Q: The target is an HK97 gp10 family phage protein from unclassified Chloroflexota: MSVTSADFQLHGRIENYREQLTEILAELDRLVREVMEQVNREKLEGKGKVLYEPLPPRWTLAWRAKGGRYEANLMAFAHGGALVIHGRTGLDRPFRNFASTLDRDRAAIEEEVLAQLATDVPFR

The starting minibinder is: SEEELEEIVREFEEVMREYVRAGIIDEELKDKIIEEFFDELVNTGDPRRLRALLREQREFLEEWRRRQ

Computed backbone of the complex, before any changes:
Amino acid sequence: MSVTSADFQLHGRIENYREQLTEILAELDRLVREVMEQVNREKLEGKGKVLYEPLPPRWTLAWRAKGGRYEANLMAFAHGGALVIHGRTGLDRPFRNFASTLDRDRAAIEEEVLAQLATDVPFR
Amino acid sequence: SEEELEEIVREFEEVMREYVRAGIIDEELKDKIIEEFFDELVNTGDPRRLRALLREQREFLEEWRRRQ
């Protein structure tokens, strides 16, 4: 089976996009888990659990308190070469794993997680 | 399954090769089709939906060839 130059270019383009999304997802997963574990330690005395589920990518910080079980959730949707992060208190932000935006990415995620904790379990 | 999804990716690549060889898509549309396919894979990973999309594309290509 012969393979043309155009066939090599197409395969490479498809594989590059697949690898790019995989890498962006892995880095977002690392970042979200870090933030949720930090919040768990600082606000929940380590009593929460951080969970990940795919399809779509979803992260949950879950804990028990007076009144039952509570959750902070984030999800992401692939769109246009990025993962668009969504949270119920207003986060709607593309993540492309750019070093230049990483500090702001982390801050936005942390703010959303903390805001969700505040809406269900009050804290300052 | 993972095996099924990998087979679907290979089928997708084959369909894309046929589109390129037929000369009926430009580079911008090619990028959009690739993005949409992998966006769907990441967001749902549903083999039935992915195969249905590929079936529609193969049917379009077969009809286009009959007209040539």

All structures and binding effects here are computed, not measured.

In the binder, Val9 grazes target Arg18, and Ile34 packs on target Arg13, Ile14 and Tyr17. Does tryptophan in place of Val9, with glutamate in place of Ile34, strengthen or weaken the complex?

A: Weakens it greatly, the predictions say. No reliable pose emerges, perhaps because glutamate brings charge into a largely hydrophobic contact.

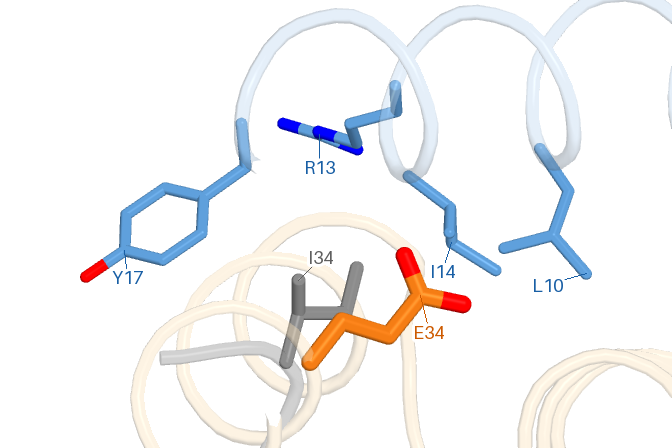
Glutamate (orange) replacing Ile34 (gray), overlaid on the earlier pose near target Ile14 and Tyr17 (blue). Each close-up shows one of several predicted models, with close polar atoms joined by dashes; the text counts only contacts that most of the models share.

Q: Phe38 rests against target Ile14, Tyr17 and Arg18; Leu41 brushes target Leu55. Is tryptophan in place of Phe38, with alanine in place of Leu41, likely to harm binding?

A: Yes, severe harm is predicted. The binder finds no convincing placement; the larger ring may not fit.

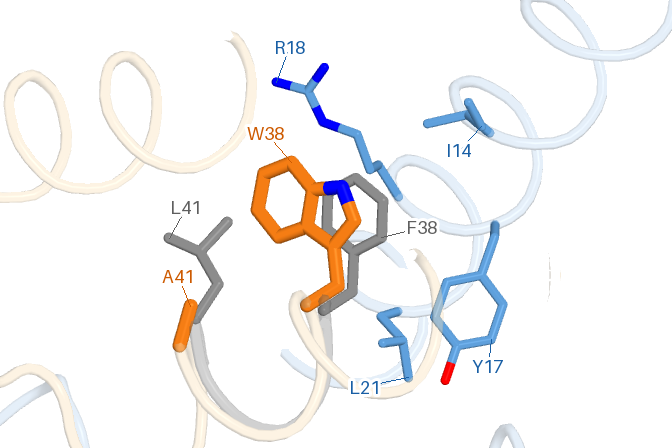
Binder Trp38 and Ala41 with target Ile14, Tyr17 and Arg18.

Q: Val42 contacts target Leu21, Pro57 and Ala78; Thr44 skims target Leu55. With leucine in place of Val42 and tyrosine in place of Thr44, is binding more or less avid?

A: Much more avid, as modelled, making this the running best. Leucine keeps valine's partners and may fill their hydrophobic patch better, while tyrosine lightly touches target Leu55 and Phe77. Either could be responsible.

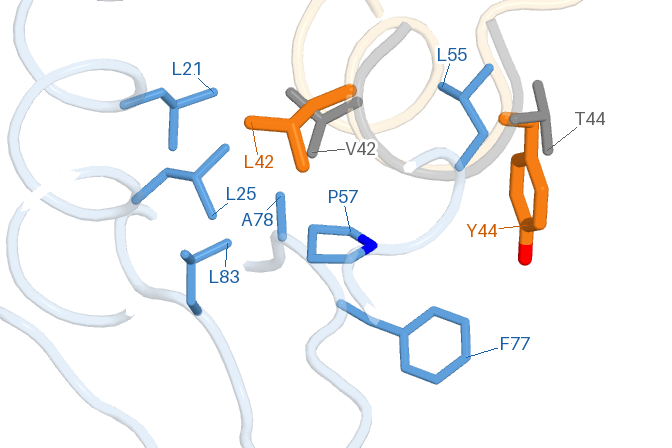
Binder Leu42 and Tyr44 with target Leu21, Pro57 and Phe77.

Q: Glu13 hydrogen-bonds to target His11 and packs on it and Ile14; Gln57 has no lasting target contact. Consider lysine in place of Glu13 and histidine in place of Gln57. Do they raise, lower or preserve binding?

A: They raise predicted binding, and both carry forward. Lysine trades the His11 contacts for a salt bridge to target Glu15. That charge pairing is the likelier cause, since histidine makes no steady contact.

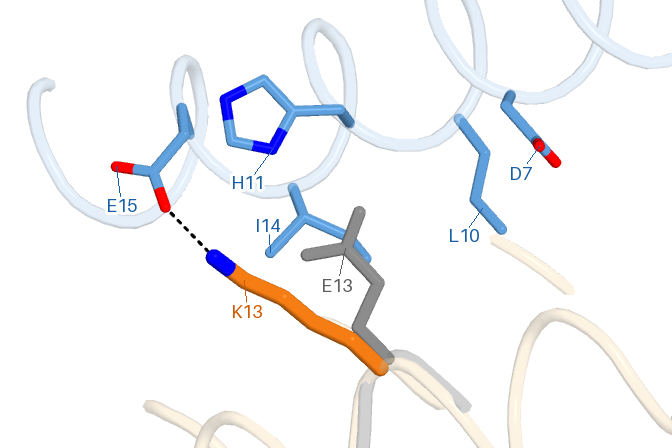
Lysine replacing binder Glu13, near target His11, Ile14 and Glu15.

Q: Asn43 packs on target Phe77 and Ala78, hydrogen-bonding to the latter's backbone. Does aspartate in place of Asn43, with histidine in place of Phe38, strengthen or weaken the complex?

A: Weakens it sharply in the model, leaving no credible pose. Histidine is less hydrophobic than phenylalanine, and aspartate lacks asparagine's hydrogen-bond donor; either could matter.

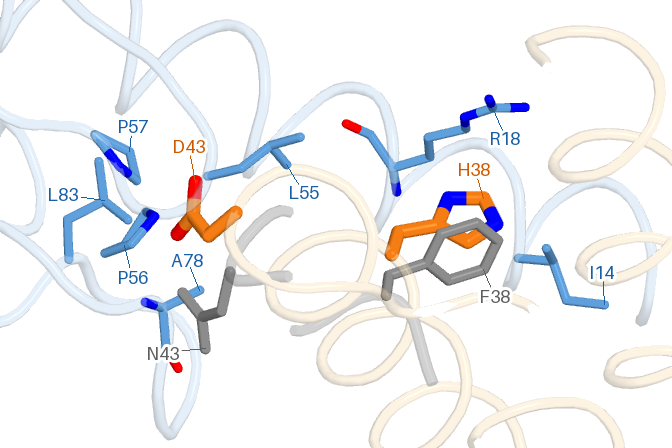
Binder Asp43 and His38 overlaid on the earlier pose, with target Ile14 and Ala78.

Q: Asp39 hydrogen-bonds to target Tyr17 and touches Ala78. Is valine in place of Asp39, with isoleucine in place of Asn43, likely to be harmful?

A: Yes, very harmful by prediction, with no dependable pose. Neither new side chain can hydrogen-bond, suggesting that this stretch needs polar partners.

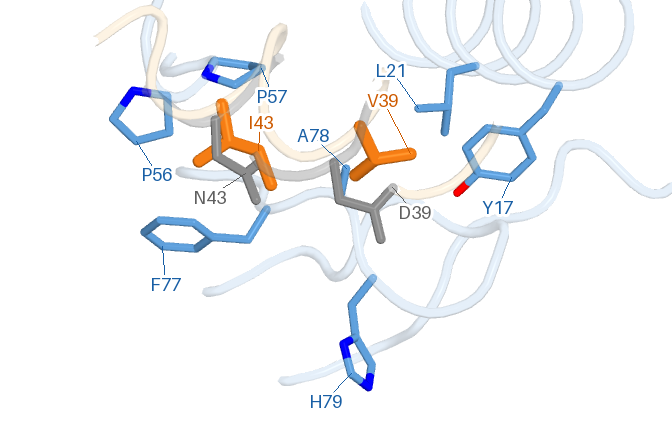
Binder Val39 and Ile43 overlaid on the earlier pose, with target Tyr17 and Ala78.

Q: Neither Ile25 nor Glu59 steadily contacts the target. After lysine in place of Ile25 and arginine in place of Glu59, does the binder hold more or less avidly?

A: More avidly, the model suggests, so this becomes the running best. Neither new residue engages the target. Binder Asp39 gains packing on target His79 and Ile34 loses it on target Arg13, but the contacts don't explain the improvement.

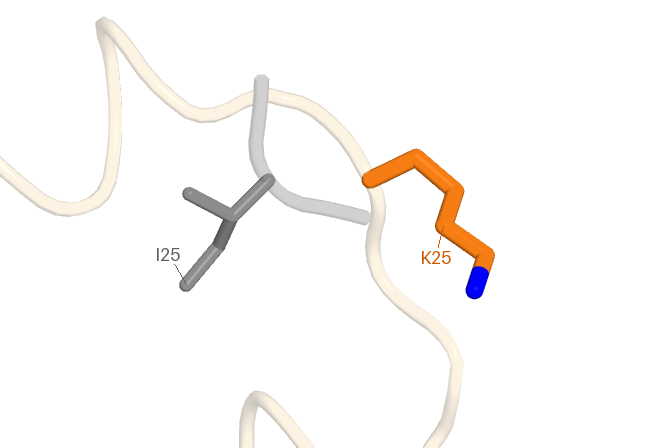
Lysine replacing binder Ile25, with no target residue close enough to draw.

Q: Leu41 grazes target Arg18 and Leu55; Leu42 sits against target Leu21, Pro57 and Ala78. Consider tryptophan in place of each. Does that raise, lower or preserve binding?

A: Lowers it, as computed. Trp41 packs on target Leu55, and Trp42 reaches target Thr22 and Leu25 but leaves Ala78. Binder Asp39 loses target His79 and Gly80, so the bulk may displace neighboring contacts.

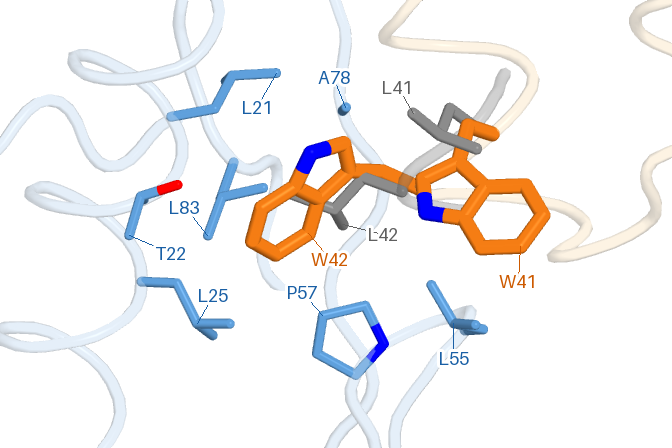
Binder Trp41 and Trp42 with target Leu21, Leu25 and Leu55.

Q: Returning to the packing residues Phe38 and Leu42, does tyrosine in place of the first, with glycine in place of the second, strengthen or weaken the complex?

A: A large weakening is predicted. Tyrosine keeps target Ile14 and Tyr17 but loses Arg18, as does binder Glu6. Glycine only brushes target Leu55 and Pro57, probably leaving a gap and loosening the helix.

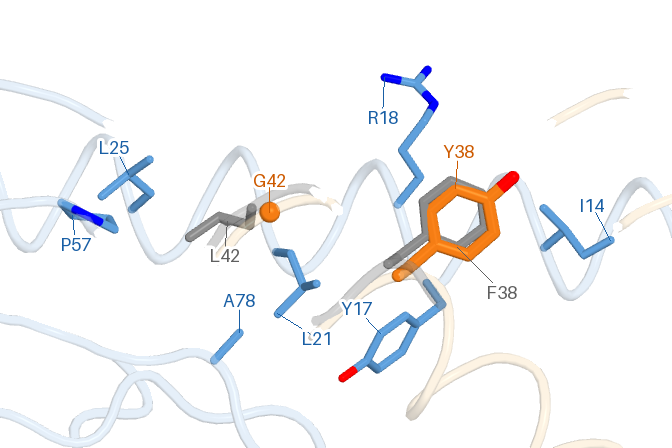
Binder Tyr38 and Gly42 with target Tyr17, Arg18 and Leu21.

Q: Val9 skims target Arg18; Ile34 now leans on target Ile14 and Tyr17. Is tryptophan in place of Val9, with alanine in place of Ile34, likely to be harmful?

A: No, predictions are about neutral, and the running best stays. Tryptophan packs on target Ile14 and Arg18 and hydrogen-bonds to Glu15, possibly offsetting alanine's loss of Tyr17. This points to glutamate as the first design's problem, though other positions have since changed.

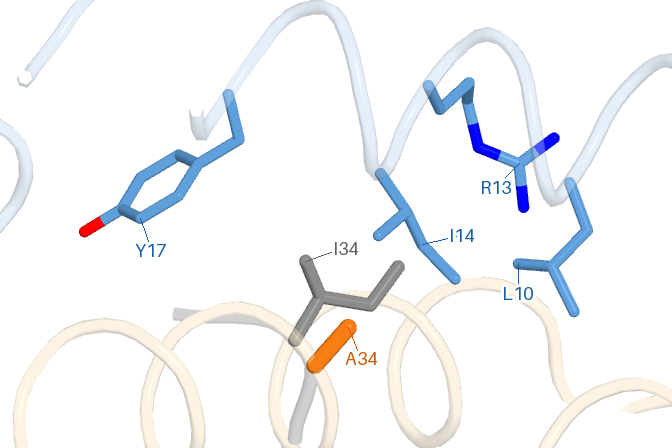
Alanine replacing binder Ile34, near target Ile14 and Tyr17.

Q: Binder Arg21 forms a salt bridge with target Asp7; Glu35 packs on target Tyr17. With leucine in place of Arg21 and arginine in place of Glu35, is binding more or less avid?

A: Apparently neither; modelled binding looks unchanged, and neither substitution is kept. Leucine grazes target Val3, and Arg35 still packs on Tyr17. Binder Arg17 takes up the bridge to Asp7, perhaps compensating.

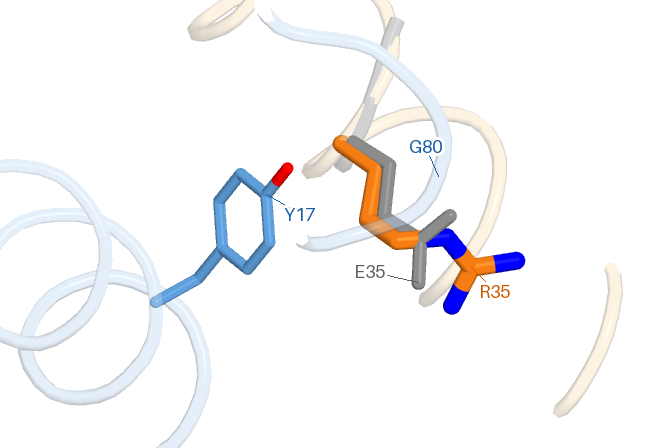
Arginine replacing binder Glu35, near target Tyr17 and Gly80.

Q: Lys13 touches target Ile14 and pairs with Glu15; Asn43 bonds to target Ala78's backbone. Consider tyrosine in place of each. Does that raise, lower or preserve binding?

A: Lowers it drastically in the predictions, with no trustworthy pose. Tyrosine offers neither lysine's charge nor asparagine's compact amide, and either loss might be responsible.

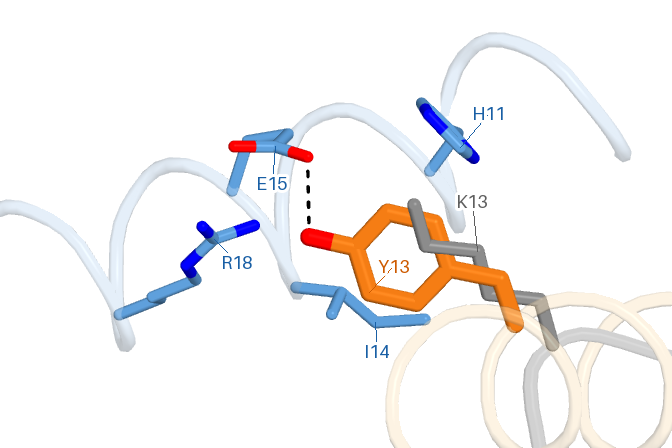
Tyrosine replacing binder Lys13, near target Ile14 and Glu15.

Q: Does tryptophan in place of Phe38, beside target Ile14, with tyrosine in place of Asn43, beside target Phe77, strengthen or weaken the complex?

A: Weakens it heavily, as modelled; the binder has no settled position. Crowding is plausible, but neither enlargement is tested alone.

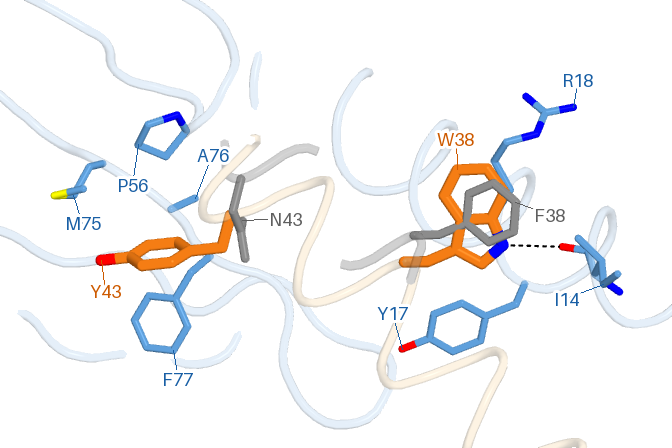
Binder Trp38 and Tyr43 with target Ile14, Tyr17 and Phe77.

Q: Met16 packs on target Leu10 and Ile14. Asp39 now hydrogen-bonds to target Tyr17 and Gly80's backbone, and touches Ala78 and His79. Is tyrosine in place of Met16, with threonine in place of Asp39, likely to be harmful?

A: Yes, major harm is expected, and no clear pose results. Threonine may fail to reproduce aspartate's hydrogen bonds, or the rigid ring may fit worse than flexible methionine.

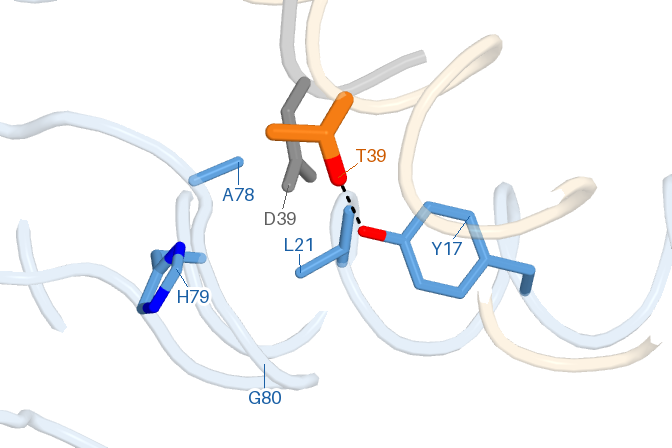
Threonine replacing binder Asp39, near target Tyr17, His79 and Gly80.

Q: Asp31 forms a salt bridge with target Arg13; Gly45, in a loop, brushes target Leu55. With tyrosine in place of each, is binding more or less avid?

A: Far less avid, by prediction. Tyr45 packs on Leu55, but Tyr31 holds no steady contact, and binder Glu27 loses its backbone hydrogen bond to Arg13. Weaker anchoring of Arg13 or a strained loop could explain it.

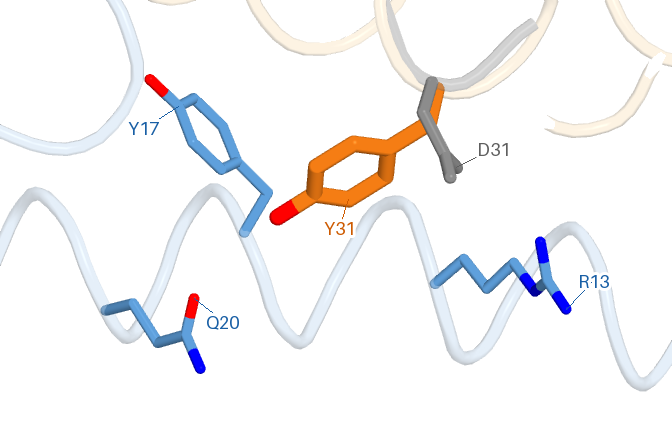
Tyrosine replacing binder Asp31, near target Arg13 and Tyr17.

Q: Glu35 and Phe38 both lie against target Tyr17. Consider arginine in place of Glu35 and lysine in place of Phe38. Do they raise, lower or preserve binding?

A: They lower computed binding steeply, leaving no reliable pose. Arg35 is tolerated in an earlier design, so suspicion falls on lysine, which brings positive charge near target Ile14 and Arg18.

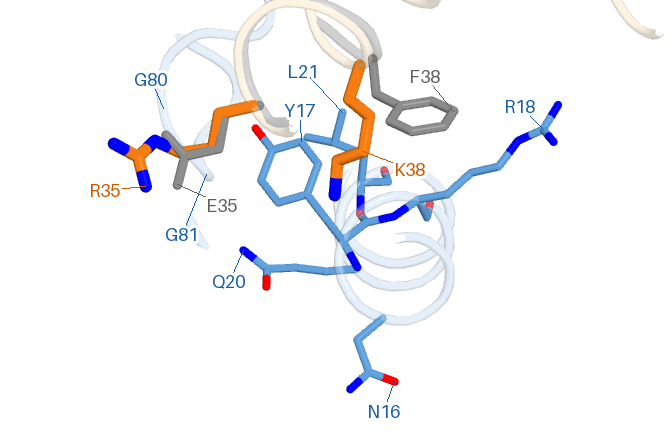
Binder Arg35 and Lys38 overlaid on the earlier pose, with target Tyr17 and Arg18.

Q: Does alanine in place of Lys13, target Glu15's partner, with leucine in place of Phe38, which packs on target Ile14, Tyr17 and Arg18, strengthen or weaken the complex?

A: Weakens it, the model indicates. Leucine keeps those partners, but alanine loses the salt bridge, and binder Asp39 loses target His79 and Gly80. Both the missing charge and the smaller hydrophobe may contribute.

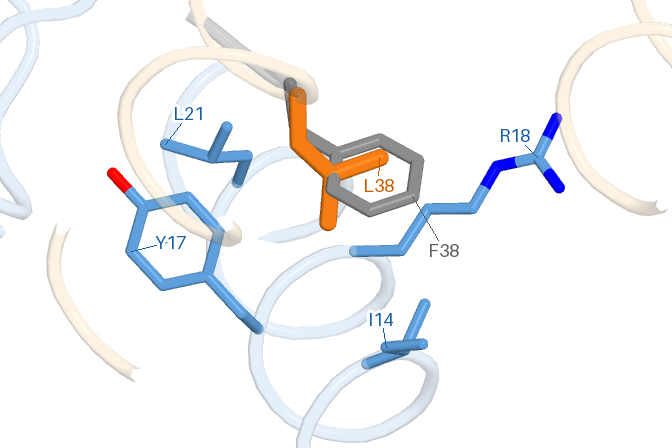
Leucine replacing binder Phe38, near target Ile14, Tyr17 and Arg18.

Q: Which design is best overall?

A: The one carrying Lys13, Lys25, Leu42, Tyr44, His57 and Arg59, with a confidently modelled interface and far better predicted binding than the start: SEEELEEIVREFKEVMREYVRAGIKDEELKDKIIEEFFDELLNYGDPRRLRALLREHRRFLEEWRRRQ

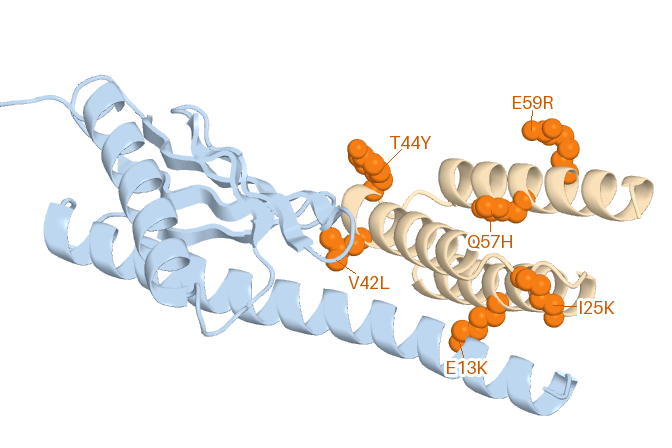
The final complex, target pale blue and binder pale orange, with substituted side chains as orange spheres.

Q: What does this target want from a binder?

A: The predictions favor hydrophobic packing along the target's helix, from binder Phe12, Met16, Ile34 and Phe38, and a medium-sized hydrophobe such as Leu42 between target Leu21, Pro57 and Ala78, with Tyr44 beside target Phe77. They favor compact hydrogen-bonding residues, Asp39 and Asn43, facing target Tyr17 and the Ala78 to Gly80 backbone. Charges should be complementary: binder Lys13 for target Glu15, Glu27 and Asp31 for target Arg13, Glu6 for target Arg18, and an arginine for target Asp7.

Since substitutions come in pairs, individual blame is uncertain. Still, the predictions disfavor replacing Phe38, Asp39 or Asn43, placing glutamate at binder position 34, and putting glycine or tryptophan at 42.